# Substitutions in an antibody Fv against a DJ-1/PfpI family protein

The target was a DJ-1/PfpI family protein from Paenibacillus odorifer: MRKEVLMFLSNGYADWESGYISAELNKPESEYKVSTVALTSDNVKSMGGFTVVPDYTIDSLPAQYEMLILIGGTGWKDNSAITPVIEKCLQESVPIAAICDATTFFG

The starting Fv, numbered sequentially along each chain: VH: QVQLQQSGTELMRPGASVKISCKAFGYTSTSRLMNWMKQRPGQGLDWIGYINLRDGKSTNNRKFKGKATLTVDRSSSTAYMELSSLTSEDSAVYYCARANHWTNAFAYWGQGTLVTVSA VL: DIVLTQSPTYLAVSLGQRATISCRASESVSVGEYSYMHWYQQKPGQPPKLLIYRASKLQSGIPARFSGSGSRTDFTLTINPVETDDVATYYCQQSLKSPDTFGSGTKLEIK

Folding the sequences together gives this model.
Amino acid sequence: MRKEVLMFLSNGYADWESGYISAELNKPESEYKVSTVALTSDNVKSMGGFTVVPDYTIDSLPAQYEMLILIGGTGWKDNSAITPVIEKCLQESVPIAAICDATTFFG
Amino acid sequence: QVQLQQSGTELMRPGASVKISCKAFGYTSTSRLMNWMKQRPGQGLDWIGYINLRDGKSTNNRKFKGKATLTVDRSSSTAYMELSSLTSEDSAVYYCARANHWTNAFAYWGQGTLVTVSA
Amino acid sequence: DIVLTQSPTYLAVSLGQRATISCRASESVSVGEYSYMHWYQQKPGQPPKLLIYRASKLQSGIPARFSGSGSRTDFTLTINPVETDDVATYYCQQSLKSPDTFGSGTKLEIK
């Protein structure tokens, strides 16, 4: 029914980046739904002080999803465990969007 | 649930080419990649490569570069593998397989296609 | 290429006892806490059947007497208790680095 978009969050993620995207894609009329992903099952703290329980860890990702969104923030150096997920997205031709500090992971 | 149906046994002569098929049936909630494996009698498994069923992009193990060519008919969700310049070393069972996880753990396998190359 | 060395090549175990199969990788198949090692059972004339994925996760429909453990380069498949239906060849497989590679197999027999 609704197509799943994965939003990767790490500690210190930028609330304004994640909040706007998820609000738009989760609107009732949207064909998409947003699910959150983290490196572990531990709760993720935003830059703004919110605590999020991730929907998935990288250990529990669904076999198919439409897009991976990498949200920027203060801790991006420590996310090396996302690399195999990024490589899998490239193999599967799943679009990847990287925002602000997440772009520094690529280079 | 995904089911993979492969084409039947092939009896071939050295120097010929053969094209075997793998058609996917059922739900499409699995990986877009169709993987291929080779298993010679009484031996282990060699990964040949994969093809993305949505865009036709493929990656081959270096060991099979020039030997195996992977294609797809996207309208029928049928993957093909062509083996060229057959020798007795190509006699094997060939499997297609798909993952239901991003880690390439192959949960779904075709029944296998036996290729026999004899002089 | 990452070489996977299985031991033993042949394993005979009494019915009801524990079988332990080892797979050693020539380089790490883990990133962080995540291992890209998987285990398959194969009976003659059949395709391989996935048992364990990501080192320790039990595939849907597989009996709980199968379990996996290990990380980085050293991995173990355990069958406890062994039943007659478990007579088969077992393979490990890594999927971290292309090309995907398989171990050479371990044949399990009941003695």

All structures and binding outcomes here were computed, not measured.

## Heavy Ser31→Leu and light Tyr36→Gln

Heavy Ser31→Leu with light Tyr36→Gln was predicted to be severely damaging. Leucine could not keep the CDR-H1 serine's hydrogen bond to target Glu92, and glutamine removed the CDR-L1 ring that lay against target Pro84. The mutant could not be placed reliably, and either loss might have been responsible.

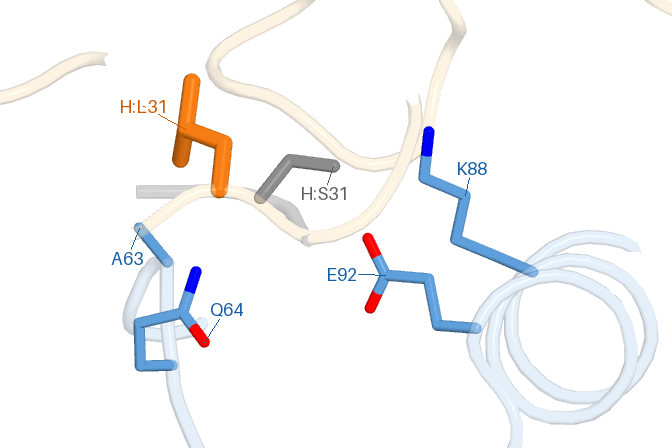
Heavy Ser31→Leu (old side chain gray, new orange) with target Ala63, Gln64, Lys88 and Glu92 (blue). The close-ups each come from a single predicted structure, whose polar contacts are dashed; the text follows the consensus of the predictions, so the two can differ.

## Heavy Thr28→Leu and light Val31→Thr

Predicted affinity was lower with heavy Thr28→Leu and light Val31→Thr. Heavy position 28 kept its backbone hydrogen bond to target Gln64, while light position 31 moved from target Ala81 to Pro84. A hydroxyl may have suited that nonpolar helical patch poorly, though its effect was not isolated.

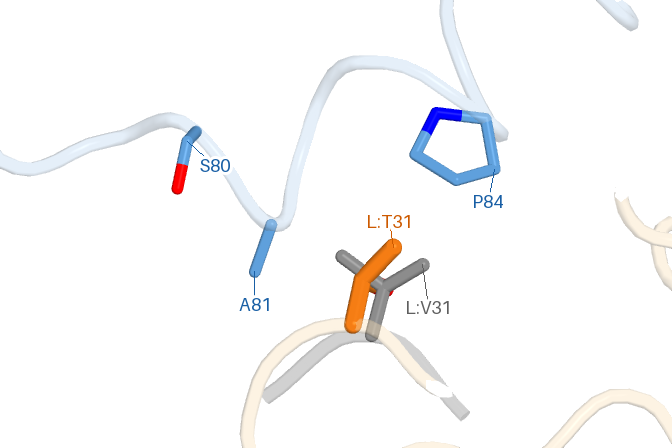
Light Val31→Thr beside target Ser80, Ala81 and Pro84.

## Heavy Asp55→Asn and light Gly32→Ser

Heavy Asp55→Asn and light Gly32→Ser left predicted binding essentially unchanged, and the starting design remained the incumbent. Asparagine preserved the CDR-H2 hydrogen bond to target Ser93, suggesting that a charge was unnecessary there. The new light-chain serine only grazed target Ala81.

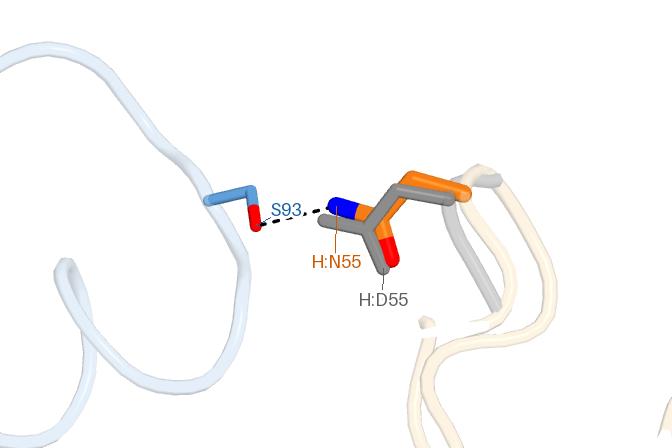
Heavy Asp55→Asn beside target Ser93.

## Heavy Leu33→Glu, Tyr50→Phe and Asp55→Trp

The mutant with heavy Leu33→Glu, Tyr50→Phe and Asp55→Trp scored far below the incumbent. Heavy Leu33 and Tyr50 had rested against target Gln91, with the leucine also meeting Glu92. No dependable complex emerged, but glutamate may have repelled target Glu92, and bulky tryptophan probably disrupted the bond to target Ser93.

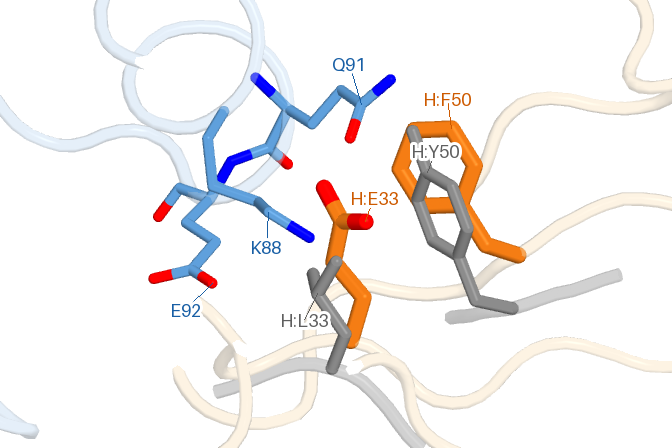
Heavy Leu33→Glu and Tyr50→Phe with target Lys88, Gln91 and Glu92.

## Light Tyr34→Phe and Leu96→Val

Light Tyr34→Phe and Leu96→Val reduced predicted binding. Phenylalanine still covered target Leu39, Ile58 and Asp59 but, lacking the hydroxyl, lost the hydrogen bond to the Leu39 backbone. In CDR-L3, the shorter valine no longer reached target Pro84. Either loss could have contributed.

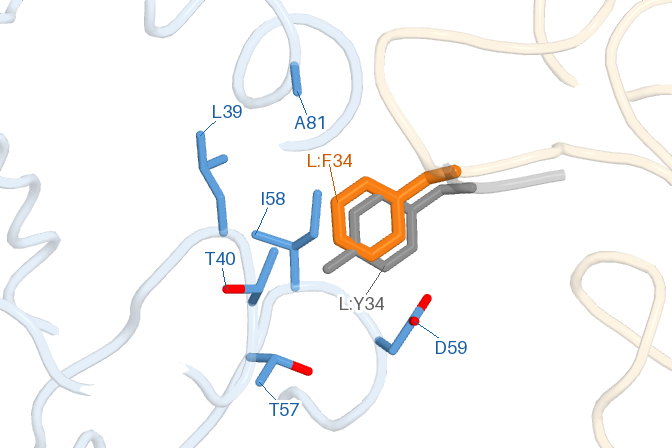
Light Tyr34→Phe with target Leu39, Ile58 and Asp59.

## Heavy Trp102→Ala and light Tyr34→Phe

With heavy Trp102→Ala and light Tyr34→Phe, predicted affinity was much lower. The CDR-H3 tryptophan had hydrogen-bonded to the target Ile58 backbone and nestled among Ile58, Leu61, Pro84, Val85 and Lys88. A methyl group could hardly fill that space, and the light-chain hydroxyl was missing too. The mutant's binding geometry was uncertain.

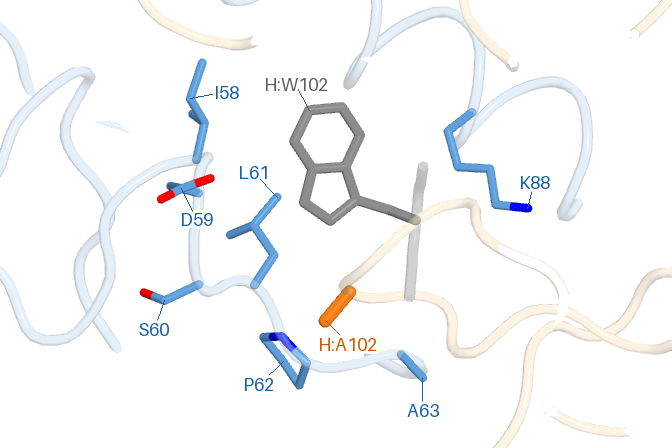
Heavy Trp102→Ala laid onto the earlier pose, with target Ile58, Leu61 and Lys88.

## Heavy Arg32→Tyr and Leu33→Ile, light Tyr34→Phe

Combining heavy Arg32→Tyr and Leu33→Ile with light Tyr34→Phe sharply reduced predicted binding. The arginine had hydrogen-bonded to the backbone of target Glu92 and Ser93, an arrangement that a rigid tyrosine would probably struggle to copy. Without a trustworthy structure, the effects of the reshaped neighbor and missing light-chain hydroxyl remained unclear.

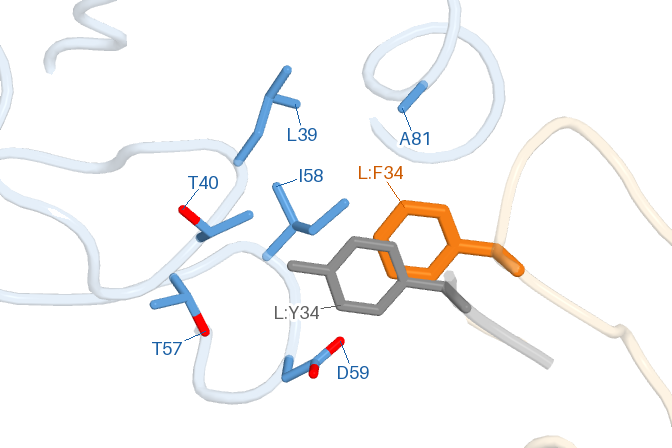
Light Tyr34→Phe near target Leu39, Thr40, Ile58 and Asp59.

## Heavy Trp102→Tyr and light Asp100→Leu

Heavy Trp102→Tyr plus light Asp100→Leu scored far below the incumbent and gave no convincing complex. The smaller ring may have failed to reproduce tryptophan's contacts around target Ile58 in this setting. Light Asp100 had no consistent target contact, but replacing it could have disturbed the antibody's own loops.

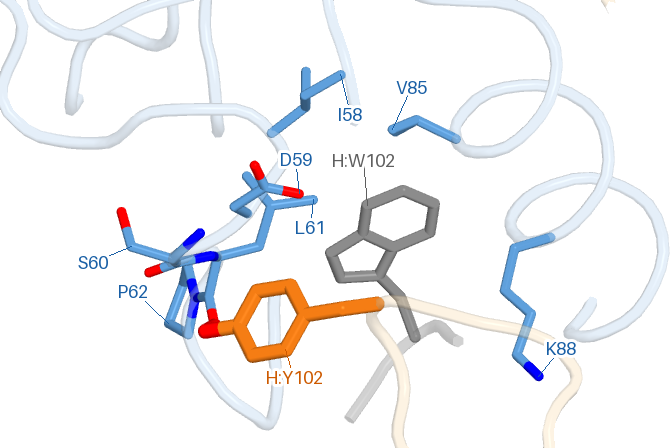
Heavy Trp102→Tyr with target Ile58, Leu61, Val85 and Lys88.

## Heavy His101→Gly and light Tyr34→Val

Heavy His101→Gly with light Tyr34→Val was predicted to be advantageous, and this mutant became the incumbent. Glycine, like histidine, only brushed target Lys88. Valine stayed against target Ile58 and Asp59 but gave up Leu39, so that backbone hydrogen bond was evidently dispensable here.

Heavy Trp102 gained contact with target Ala63, while heavy Asn104 lost its hydrogen bond to target Lys88. These contacts did not readily explain the gain; glycine may have let CDR-H3 settle differently.

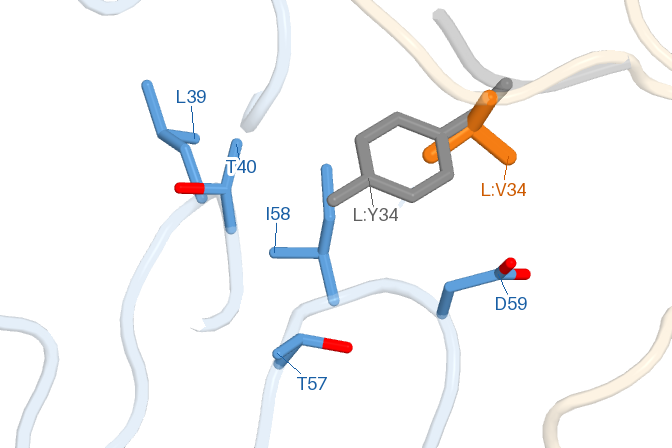
Light Tyr34→Val with target Leu39, Ile58 and Asp59.

## Heavy Ser31→Asp and light Glu33→Asn

Heavy Ser31→Asp and light Glu33→Asn scored below the new incumbent. Aspartate formed a salt bridge with target Lys88 but put negative charge beside Glu92, formerly the serine's hydrogen-bond partner. That repulsion may have outweighed the gains, which included salt bridges from heavy Arg32 to target Glu66 and Glu92. Light position 33 lost a marginal contact with target Thr40.

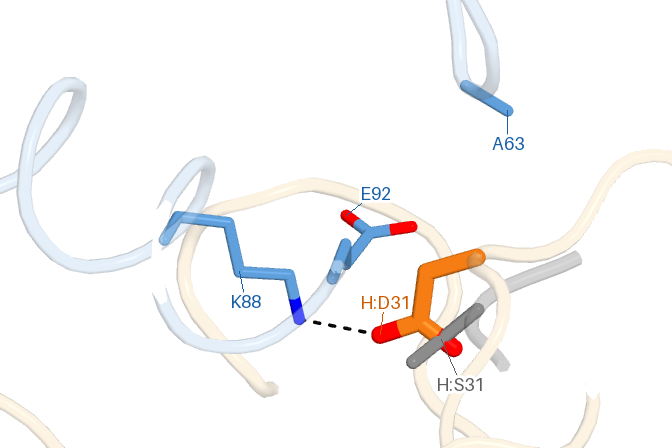
Heavy Ser31→Asp with target Ala63, Lys88 and Glu92.

## Heavy Ser31→His and light Lys57→Phe

Predicted affinity was far lower after heavy Ser31→His and light Lys57→Phe. The antibody shifted on the target, and histidine leaned on target Gln64 instead of bonding to Glu92. In CDR-L2, phenylalanine traded a salt bridge with target Asp59 for a glancing contact with Thr40. Losing polar anchors on both chains was a plausible cause.

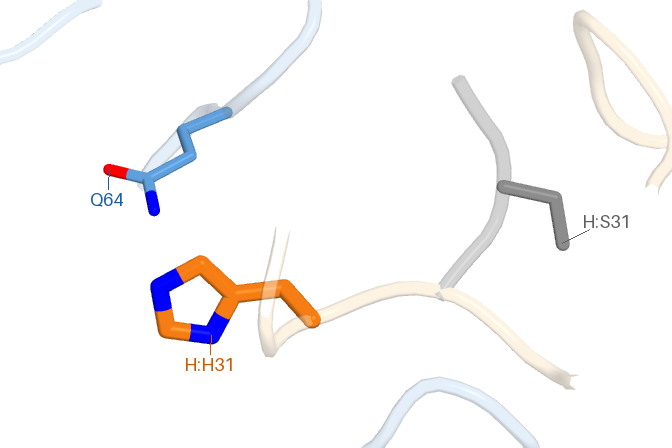
Heavy Ser31→His beside target Gln64, with the old binder laid onto the new pose.

## Heavy Trp102→Tyr and Asn104→Asp

Heavy Trp102→Tyr and Asn104→Asp improved predicted binding, and both were carried forward. In the incumbent, tryptophan had rested only on target Leu61 and Ala63. Tyrosine made a backbone-to-backbone hydrogen bond with target Ala63 and fitted against Gln64, Tyr65, Lys88, Glu92 and Val94. Aspartate turned a faint contact with target Lys88 into a salt bridge.

The same tyrosine had fared badly alongside light Asp100→Leu. Its value may have depended on the neighboring glycine or the new aspartate, or the earlier partner may have masked it.

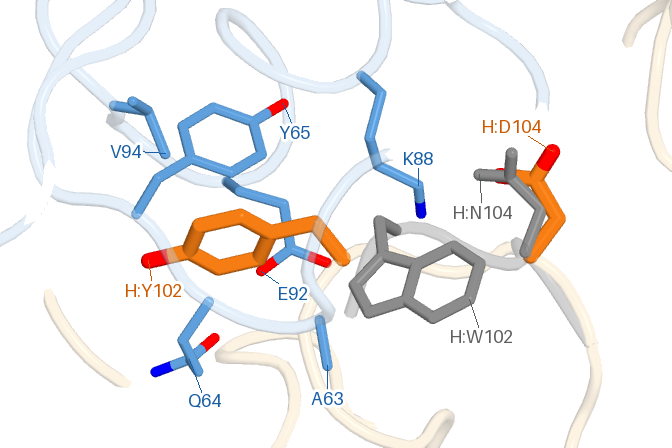
Heavy Trp102→Tyr and Asn104→Asp with target Ala63, Tyr65, Lys88 and Glu92, the old binder laid onto the new pose.

## Heavy Thr103→Ile, light Val31→Met and Arg54→Lys

The mutant carrying heavy Thr103→Ile with light Val31→Met and Arg54→Lys scored above the incumbent and replaced it. Isoleucine reached target Ala63, whereas threonine had made no lasting contact. Methionine kept target Pro84 and exchanged Ala81 for Ser80. Lysine hydrogen-bonded to the target Asp59 backbone in place of arginine's salt bridge. Better nonpolar packing was a reasonable explanation, although no substitution was tested alone.

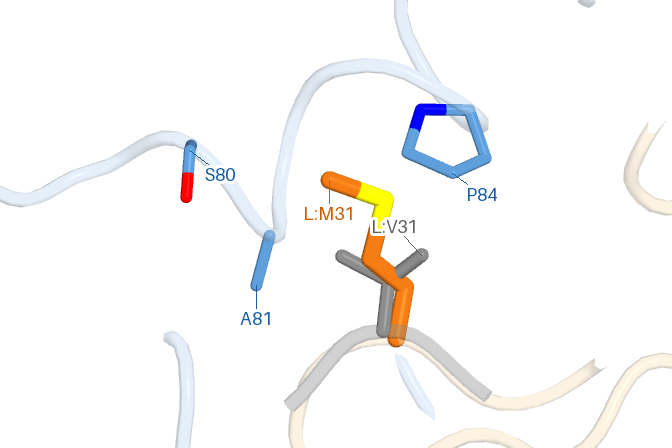
Light Val31→Met with target Ser80, Ala81 and Pro84.

## Heavy Gly101→His and Ile103→Thr

Together, the reversions heavy Gly101→His and Ile103→Thr were predicted to be damaging. Histidine contacted target Ala63 and Gln64 more fully than glycine had, but threonine let go of Ala63, and heavy Tyr102 lost its packing against target Lys88. Bulk at heavy position 101 may have come at its neighbors' expense.

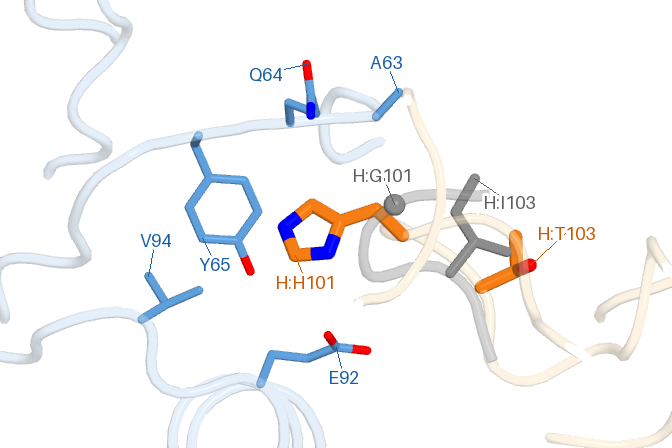
Heavy Gly101→His and Ile103→Thr with target Ala63, Gln64 and Tyr65.

## Heavy Asn100→Leu and light Tyr36→Ala

Heavy Asn100→Leu and light Tyr36→Ala greatly reduced predicted binding, leaving no credible docked structure. The asparagine had only skimmed target Ala63, whereas the tyrosine had sat against Pro84. Aromatic rings pair well with proline, and both mutants lacking this ring fared very poorly, though each carried another substitution.

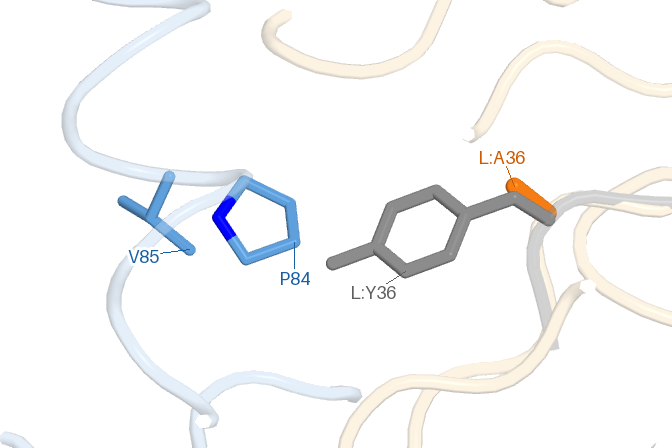
Light Tyr36→Ala laid onto the earlier pose, with target Pro84 and Val85.

## Heavy Arg32→Gln and Tyr102→Thr

Predicted affinity was lower for heavy Arg32→Gln with Tyr102→Thr. Both positions kept the hydrogen bonds made by their own backbones, but glutamine lost arginine's bonds to the backbone of target Glu92 and Ser93. Threonine added a bond to target Ala63 yet retained only Tyr65 among the ring's packing partners. Both replacements were probably too short.

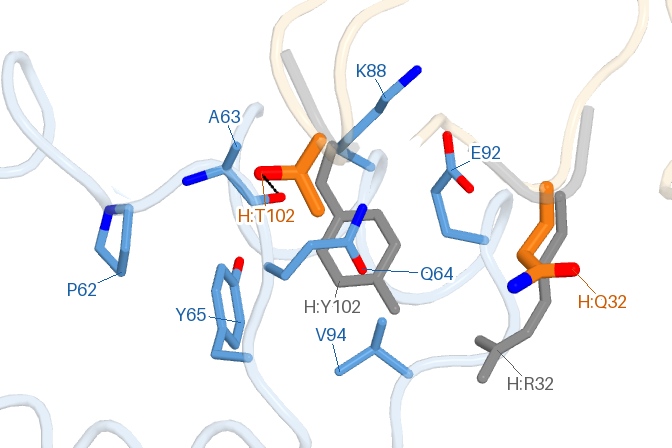
Heavy Tyr102→Thr and Arg32→Gln with target Ala63, Tyr65, Glu92 and Val94.

## Heavy Arg32→Tyr and Asn52→Leu, light Leu96→Phe

Heavy Arg32→Tyr and Asn52→Leu, combined with light Leu96→Phe, were predicted to be highly damaging. The arginine was lost again, and leucine could not replace asparagine's hydrogen bonds to target Ser93 and the Gln91 backbone. Phenylalanine might also have crowded target Pro84, but the modelled complex was too uncertain to tell.

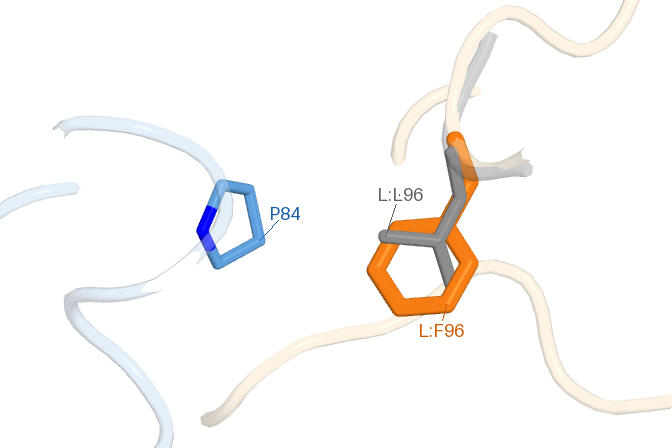
Light Leu96→Phe laid onto the earlier pose, beside target Pro84.

## The final design and what the predictions favored

The best design scored far above the start and had a confidently predicted interface. It carried heavy His101→Gly, Trp102→Tyr, Thr103→Ile and Asn104→Asp, with light Val31→Met, Tyr34→Val and Arg54→Lys.

Its sequence: VH: QVQLQQSGTELMRPGASVKISCKAFGYTSTSRLMNWMKQRPGQGLDWIGYINLRDGKSTNNRKFKGKATLTVDRSSSTAYMELSSLTSEDSAVYYCARANGYIDAFAYWGQGTLVTVSA VL: DIVLTQSPTYLAVSLGQRATISCRASESVSMGEVSYMHWYQQKPGQPPKLLIYKASKLQSGIPARFSGSGSRTDFTLTINPVETDDVATYYCQQSLKSPDTFGSGTKLEIK

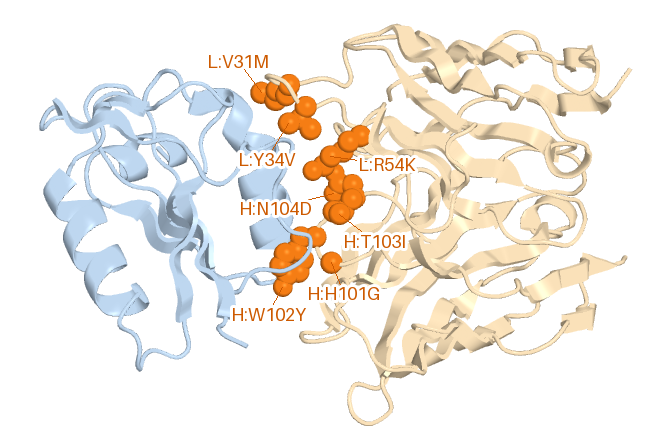
The final complex, with the target pale blue, the binder pale orange and side chains that differ from the start as orange spheres.

Around target Gln91 to Ser93, the predictions favored hydrogen bonding from a small heavy Ser31, a long Arg32, Asn52 and either aspartate or asparagine at 55, supported by packing from heavy Leu33 and Tyr50. In CDR-H3 they favored glycine at 101, tyrosine at 102, a nonpolar side chain at 103 against target Ala63, and an acid at 104 facing target Lys88.

On the light chain, they favored nonpolar or aromatic Met31, Tyr36 and Leu96 around target Pro84, a compact Val34 against target Ile58, and lysines at 54 and 57 near target Asp59.

Because substitutions always came in groups, these preferences applied to combinations. The predictions argued against acids beside target Glu92, bulk at heavy 31, small side chains at heavy 102, and removing heavy Arg32, the ring of light Tyr36 or the charge of light Lys57.